Researcher: The target is a response regulatory domain-containing protein from Desulfobacteraceae: MCRSFLVVDDSKSMRSAIKRTILRAGFDDLKIFEAKDGKEALCLIESTPIDLIITDYNMPEMDGFEFITILKGKRDYKDIPVLLMTGEINEDKLEKFKNIGVNVHIKKDIKPEEIKPILSFTLNKFE

The starting binder is a 78-residue minibinder: SSLEEEYRRYMEAMERQKKIVDILYPIMKKRIRSQPISEEEKEEALRELEGRYERFHRYVARLKRKKREEYEREKRRQ

Folding the sequences together gives this model.
């Protein structure tokens, strides 16, 4: 079964970099959707099944915290796994996300070999 | 040495990934329980996920062993 991820970040170059990292980790059959902000992300989630969300928190219009807060309030989507992308550790922001049930973060510069175990688990693809 | 430092960074990264999956596993169980599917289908999906979680831990152990063997081989060349 084809799995679908959603990458949410206002930077097209960052979205492309994460997609390339996923591809280099060996997941070339994964469908990766993109959104430039939380509003676009919510619209896409309502029309497309999403199995994992990878999101930044600094975005225009609707930032990542507002986006996930709204998502967590929707019965059909509140349990979609969320990975927070961070460029630098900000304990105050991480604590805010922890309080709404997001306890997982990855670095924006994560390497293919580092993300591969998470993706293998999520996609049930152990090679 | 830089060889030892690279090895340590790899092992630390693997531990971080294990911690992430340990957090994701209960979230994914909760998602299955909230699906509009039969109880029998939920039980099957939960069993599959539990098996996947066990395979993940075996997979990570295999990756760490492979890296350790590579490290020992490269260290002998120095």
């Amino acid at each position: 079964m084809c799995r679908s991820f959603l990458v949410v970040d206002d930077s097209k170059s960052m979205r492309s970099a994460i997609k390339r990292t996923i591809l280099r980790a060996g997941f070339d059959d994964l469908k990766i959707f993109e959104a430039k902000d939380g509003k676009e992300a919510l619209c896409l989630i309502e029309s497309t099944p999403i199995d994992l969300i990878i999101t930044d928190y600094n975005m225009p219009e609707m930032d990542g915290f507002e986006f996930i807060t709204i998502l967590k309030g929707k019965r059909d989507y509140k349990d979609i796994p969320v990975l927070l992308m961070t460029g630098e550790i900000n304990e105050d922001k991480l604590e805010k996300f922890k309080n709404i049930g997001v306890n997982v973060h990855i670095k924006k510069d994560i390497k293919p070999e580092e993300i591969k175990p998470i993706l293998s688990f999520t996609l049930n693809k152990f090679e | 040495s830089s060889l030892e430092e690279e090895y340590r960074r790899y092992m630390e990264a693997m531990e971080r990934q294990k911690k992430i999956v340990d957090i994701l596993y209960p979230i994914m169980k909760k998602r299955i329980r909230s699906q509009p599917i039969s109880e029998e289908e939920k039980e099957e999906a939960l069993r599959e996920l539990e098996g996947r979680y066990e395979r993940f831990h075996r997979y990570v152990a295999r990756l760490k062993r492979k890296k350790r063997e590579e490290y020992e081989r490269e260290k002998r060349r120095q």

Where does it sit?

Modeller: Its first helix lies across target E114, P117, I118, F121, V104 and L83, reaching loop residues D79 and D51. Its second helix covers target P117, F121 and F126. All structures and binding outcomes here are computed, not measured. Each mutant is compared with the parent, the best design so far.

Researcher: Binder R52 hydrogen-bonds to the backbone of target F121 and T122 and rests against F121, N124 and F126, near the like charge of target R3. True or false: R52→K changes predicted binding very little.

Modeller: False; predicted binding deteriorates. The mutant has no reliable placement. Lysine keeps the charge, so arginine's flat guanidinium group, with its several hydrogen-bond donors, probably matters.

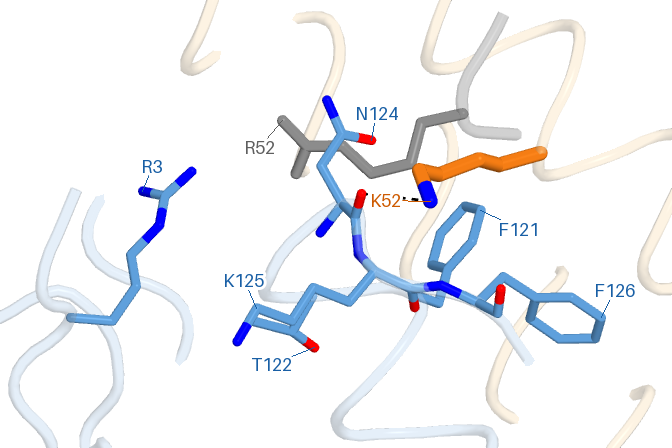
R52→K beside target F121, T122 and F126, with the old side chain gray, the new one orange and target residues blue. Only one of the repeated predictions is pictured each time, with dashes for its possible hydrogen bonds; some don't hold up in repeat predictions, and the text doesn't count them.

Researcher: Would R52→E, reversing the charge near target R3, be a gain or a loss?

Modeller: A predicted loss, again with an uncertain pose. Glutamate might attract target R3, but it cannot donate hydrogen bonds to backbone carbonyls, which seems more important here.

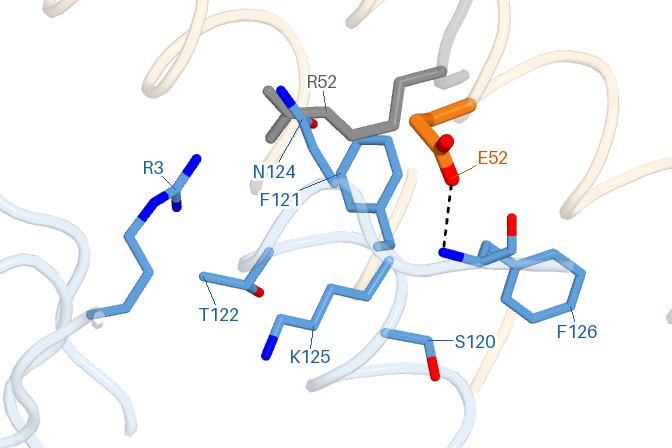
R52→E with target R3, F121, T122 and F126.

Researcher: Binder I20 touches target V104 and I118, L24 touches L83, and F56 lies against P117, F121 and F126. Explain what I20→V + L24→M + F56→E does.

Modeller: It severely impairs predicted binding, leaving no dependable pose. Putting a carboxylate against nonpolar rings is a plausible cause, but these substitutions come together, so none can be singled out.

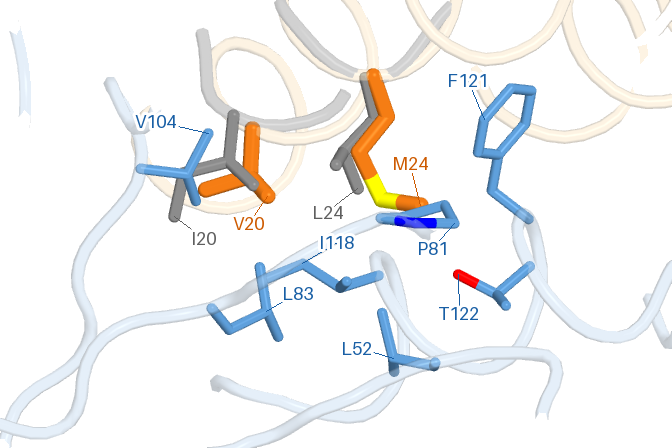
I20→V and L24→M laid onto the parent's pose, with target L83, V104 and I118.

Researcher: Binder R62 only grazes target E127. True or false: R62→K makes little difference.

Modeller: True, in the prediction. The lysine makes no lasting target contact, and the arginine apparently contributes little. The parent stays.

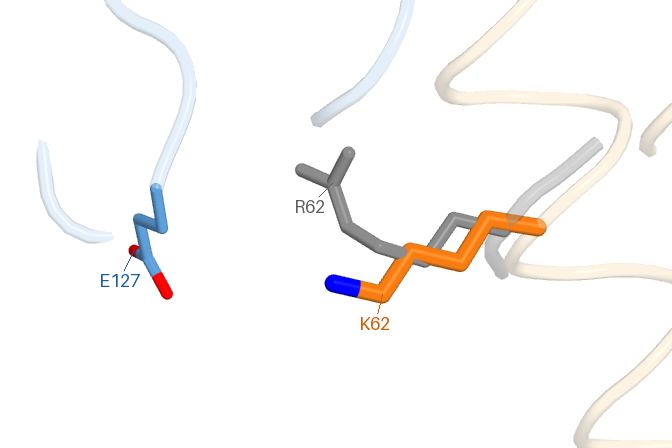
R62→K with target E127.

Researcher: Would I20→V alone, against target V104 and I118, be a gain or a loss?

Modeller: Neither, by the prediction, so I20 stays. Valine keeps both contacts, though binder Q17 loses its hydrogen bond to the target E114 backbone. This suggests the triple mutant's trouble involves its other substitutions.

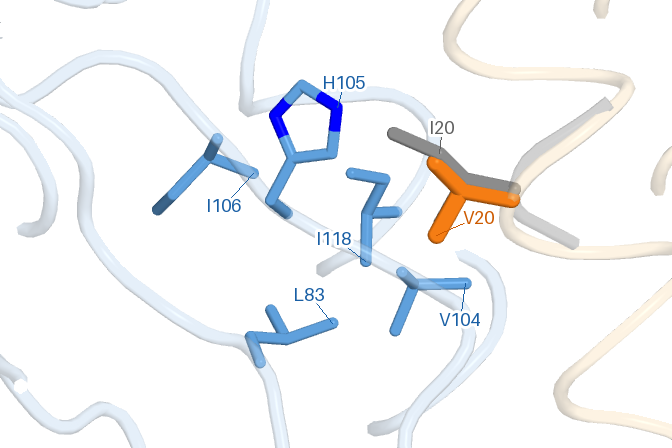
I20→V with target L83, V104 and I118.

Researcher: Binder L24 touches target L83. Explain what L24→F does.

Modeller: It greatly enhances predicted binding, and this mutant becomes the parent. The ring reaches target L52, P81, V82, L83 and V104, probably filling a hydrophobic hollow that leucine leaves partly empty. Neighbouring contacts shift too: binder I20 gains target L83, while binder V21 loses target I118.

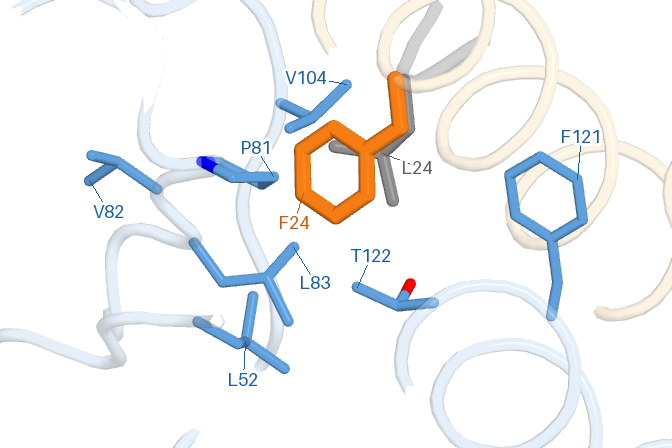
L24→F with target L52, P81, V82, L83 and V104.

Researcher: Binder V21 touches target F121, and M28 touches P81, F121 and T122. Binder R31 forms a salt bridge with target D51, hydrogen-bonds to the I50 backbone and touches D79. True or false: V21→L + M28→I + R31→F changes little.

Modeller: False; predicted binding deteriorates sharply, and the pose is unreliable. Phenylalanine cannot make arginine's polar bonds, and the other substitutions may fit poorly around target F121. Their shares cannot be separated.

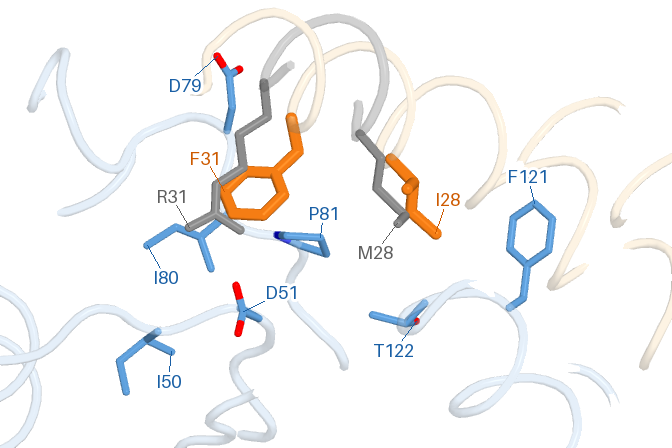
M28→I and R31→F with target D51, D79, P81 and F121.

Researcher: Binder I27 now leans on target D79. Is I27→N a gain or a loss?

Modeller: A predicted gain, and it is carried forward. Asparagine hardly reaches target D79, while farther off binder R9 gains a salt bridge and a backbone hydrogen bond with target D109. A polar residue may suit this acidic edge better, but the local contacts do not explain the distant change.

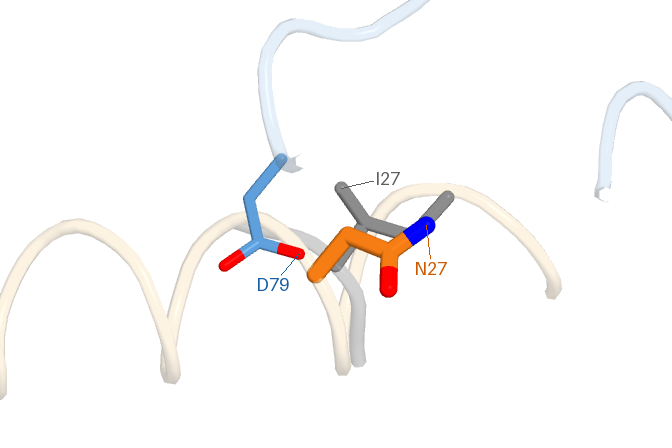
I27→N with target D79.

Researcher: Binder F56 still lies against target P117, F121 and F126. Explain what F56→K does.

Modeller: It badly impairs predicted binding, with no trustworthy pose. This patch of rings probably needs a hydrophobic partner and cannot compensate a buried charge. That also fits the earlier mutant containing F56→E.

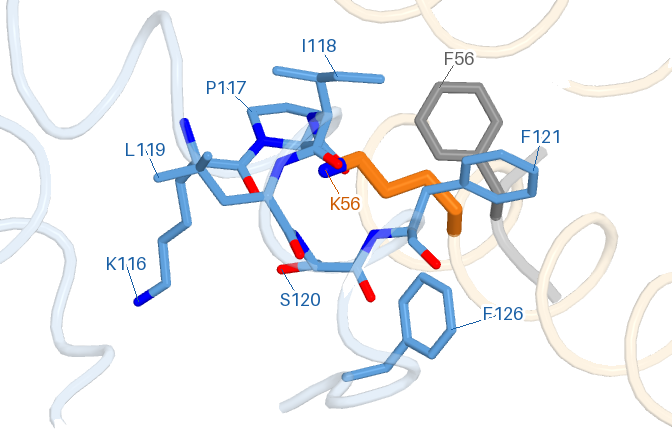
F56→K laid onto the parent's pose, with target P117, F121 and F126.

Researcher: Binder F24 sits among target L52, P81, V82, L83, V104 and I118. Binder Y59 touches target F126, and V60 brushes P117. True or false: F24→M + Y59→H + V60→G changes little.

Modeller: False; predicted binding falls steeply, and the placement is uncertain. Methionine gives up the broad ring, histidine is smaller and more polar than tyrosine, and glycine tends to weaken helices. Any of these could contribute.

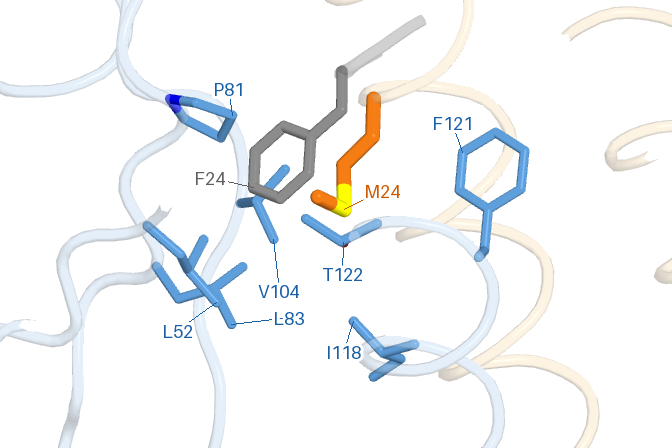
F24→M with target L52, P81, L83 and V104.

Researcher: In this parent, binder R31 rests against target D79 and I80. Would R31→I be a gain or a loss?

Modeller: A loss, as modelled. Isoleucine keeps only target D79, and binder F24 loses target L52 and V82. A long, positive side chain probably suits these acidic loops and may help seat the helix.

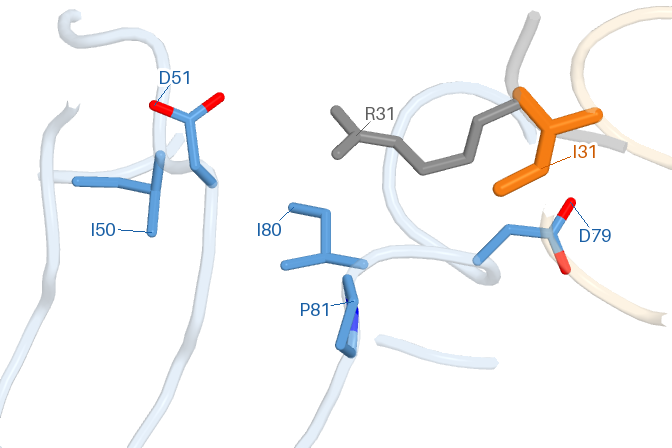
R31→I with target D51, D79 and I80.

Researcher: Binder N27 scarcely meets target D79. Explain what N27→R does.

Modeller: It leaves predicted binding about unchanged, so N27 stays. Arginine hydrogen-bonds to the target G101 backbone but approaches the positive target K72, and the effects may cancel.

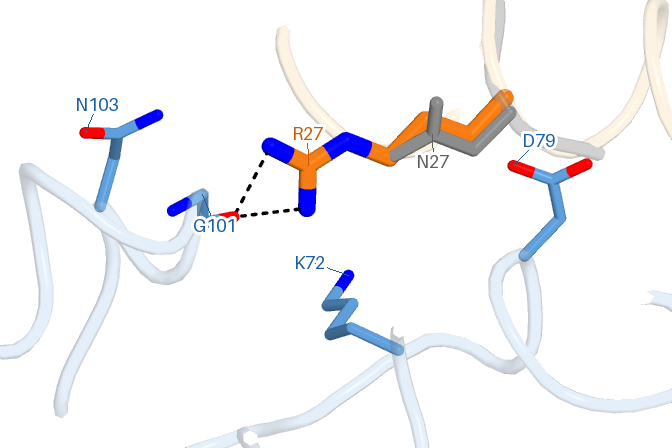
N27→R with target K72, D79 and G101.

Researcher: Binder Q17 hydrogen-bonds to the backbone of target E114 and I118 and touches I115, P117 and I118. True or false: Q17→S changes little.

Modeller: False; predicted binding improves, making this the parent. Serine keeps only the contact with target I118, and binder Y25 regains one with target F121. A smaller residue may let the helix settle more comfortably, though the contacts give no clear explanation.

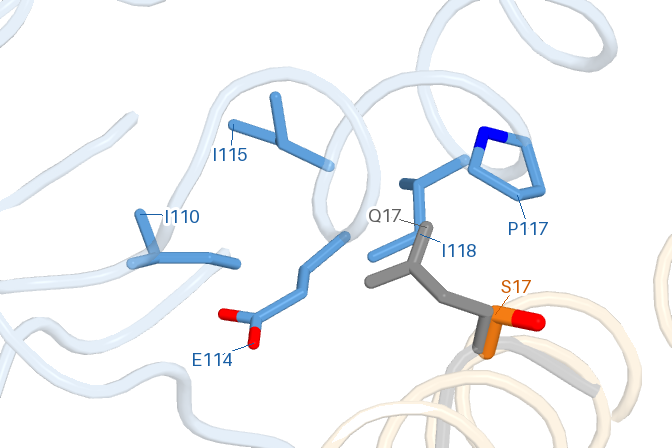
Q17→S with target E114, P117 and I118.

Researcher: Binder K67 just skims target E113. Is K67→R a gain or a loss?

Modeller: Neither is predicted, and K67 stays. Arginine makes the same marginal contact, so the position seems too peripheral for this swap to matter.

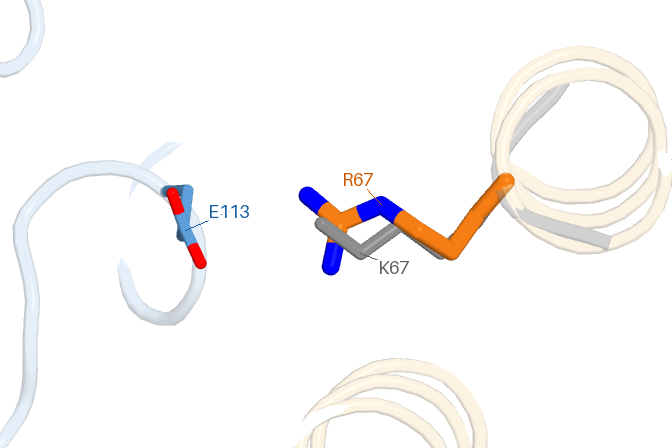
K67→R with target E113.

Researcher: Binder R31 still touches target D79 and I80. Explain what R31→A does.

Modeller: It impairs predicted binding. Alanine keeps only target D79. Binder R9 loses its bonds to target D109, although binder R16 and S17 gain polar bonds to target E114. As with isoleucine, losing arginine's reach and charge is the likely cost.

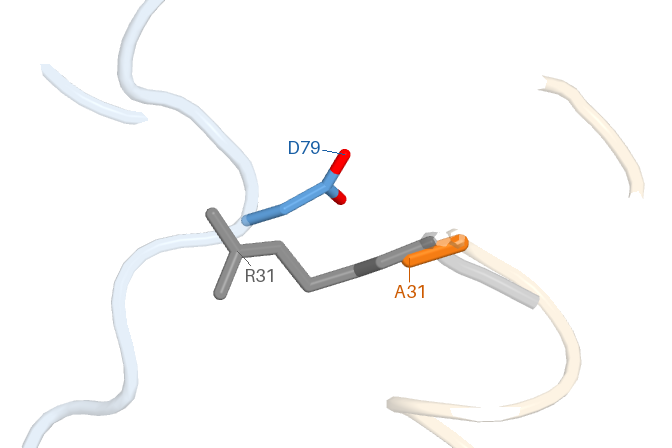
R31→A near target D79, with the parent laid onto the mutant's pose.

Researcher: Binder I23 touches target N103 and V104, K30 touches D79, and E72 has no lasting target contact. True or false: I23→V + K30→R + E72→L changes little.

Modeller: False; predicted binding improves, and all three are kept. Binder V23 retains target V104, R30 forms a salt bridge with target D79, and L72 stays clear of the target. Binder R31 also regains its salt bridge with target D51. Better charge pairing is a plausible reason, but no substitution is isolated.

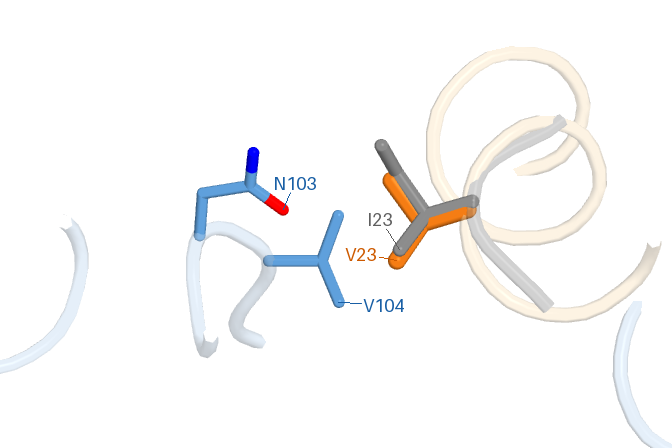
I23→V with target N103 and V104.

Researcher: Which design is best overall?

Modeller: That last mutant, which carries Q17→S + I23→V + L24→F + I27→N + K30→R + E72→L: SSLEEEYRRYMEAMERSKKIVDVFYPNMKRRIRSQPISEEEKEEALRELEGRYERFHRYVARLKRKKREEYLREKRRQ

It has a confidently modelled interface and is predicted to bind far better than the start.

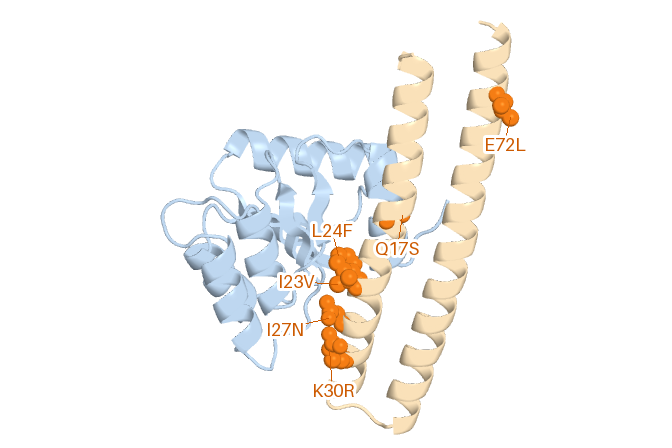
The final complex, with the target pale blue, the binder pale orange and side chains that differ from the start as orange spheres.

Researcher: What does this target want from a binder?

Modeller: The predictions favor aromatic residues in two hydrophobic areas: binder F24 in the hollow by target L52, P81 and L83, and binder F56 against target P117, F121 and F126. Binder V21, Y25, M28, L49 and Y53 surround target F121, though none is tested alone. Binder position 20 accepts isoleucine or valine.

Around that core, they favor arginine at binder position 52 for the backbone of target F121 and T122, and at 31 for the acidic loops. Binder R30 and R9 add modelled salt bridges to target D79 and D109. At binder position 17, small serine is preferred to glutamine, and at 27, polar asparagine or arginine suits. Swapping arginine and lysine at peripheral positions 62 and 67 changes little.

The predictions argue against a charge at binder position 56, nonpolar replacements for R31, and replacing R52, even with lysine.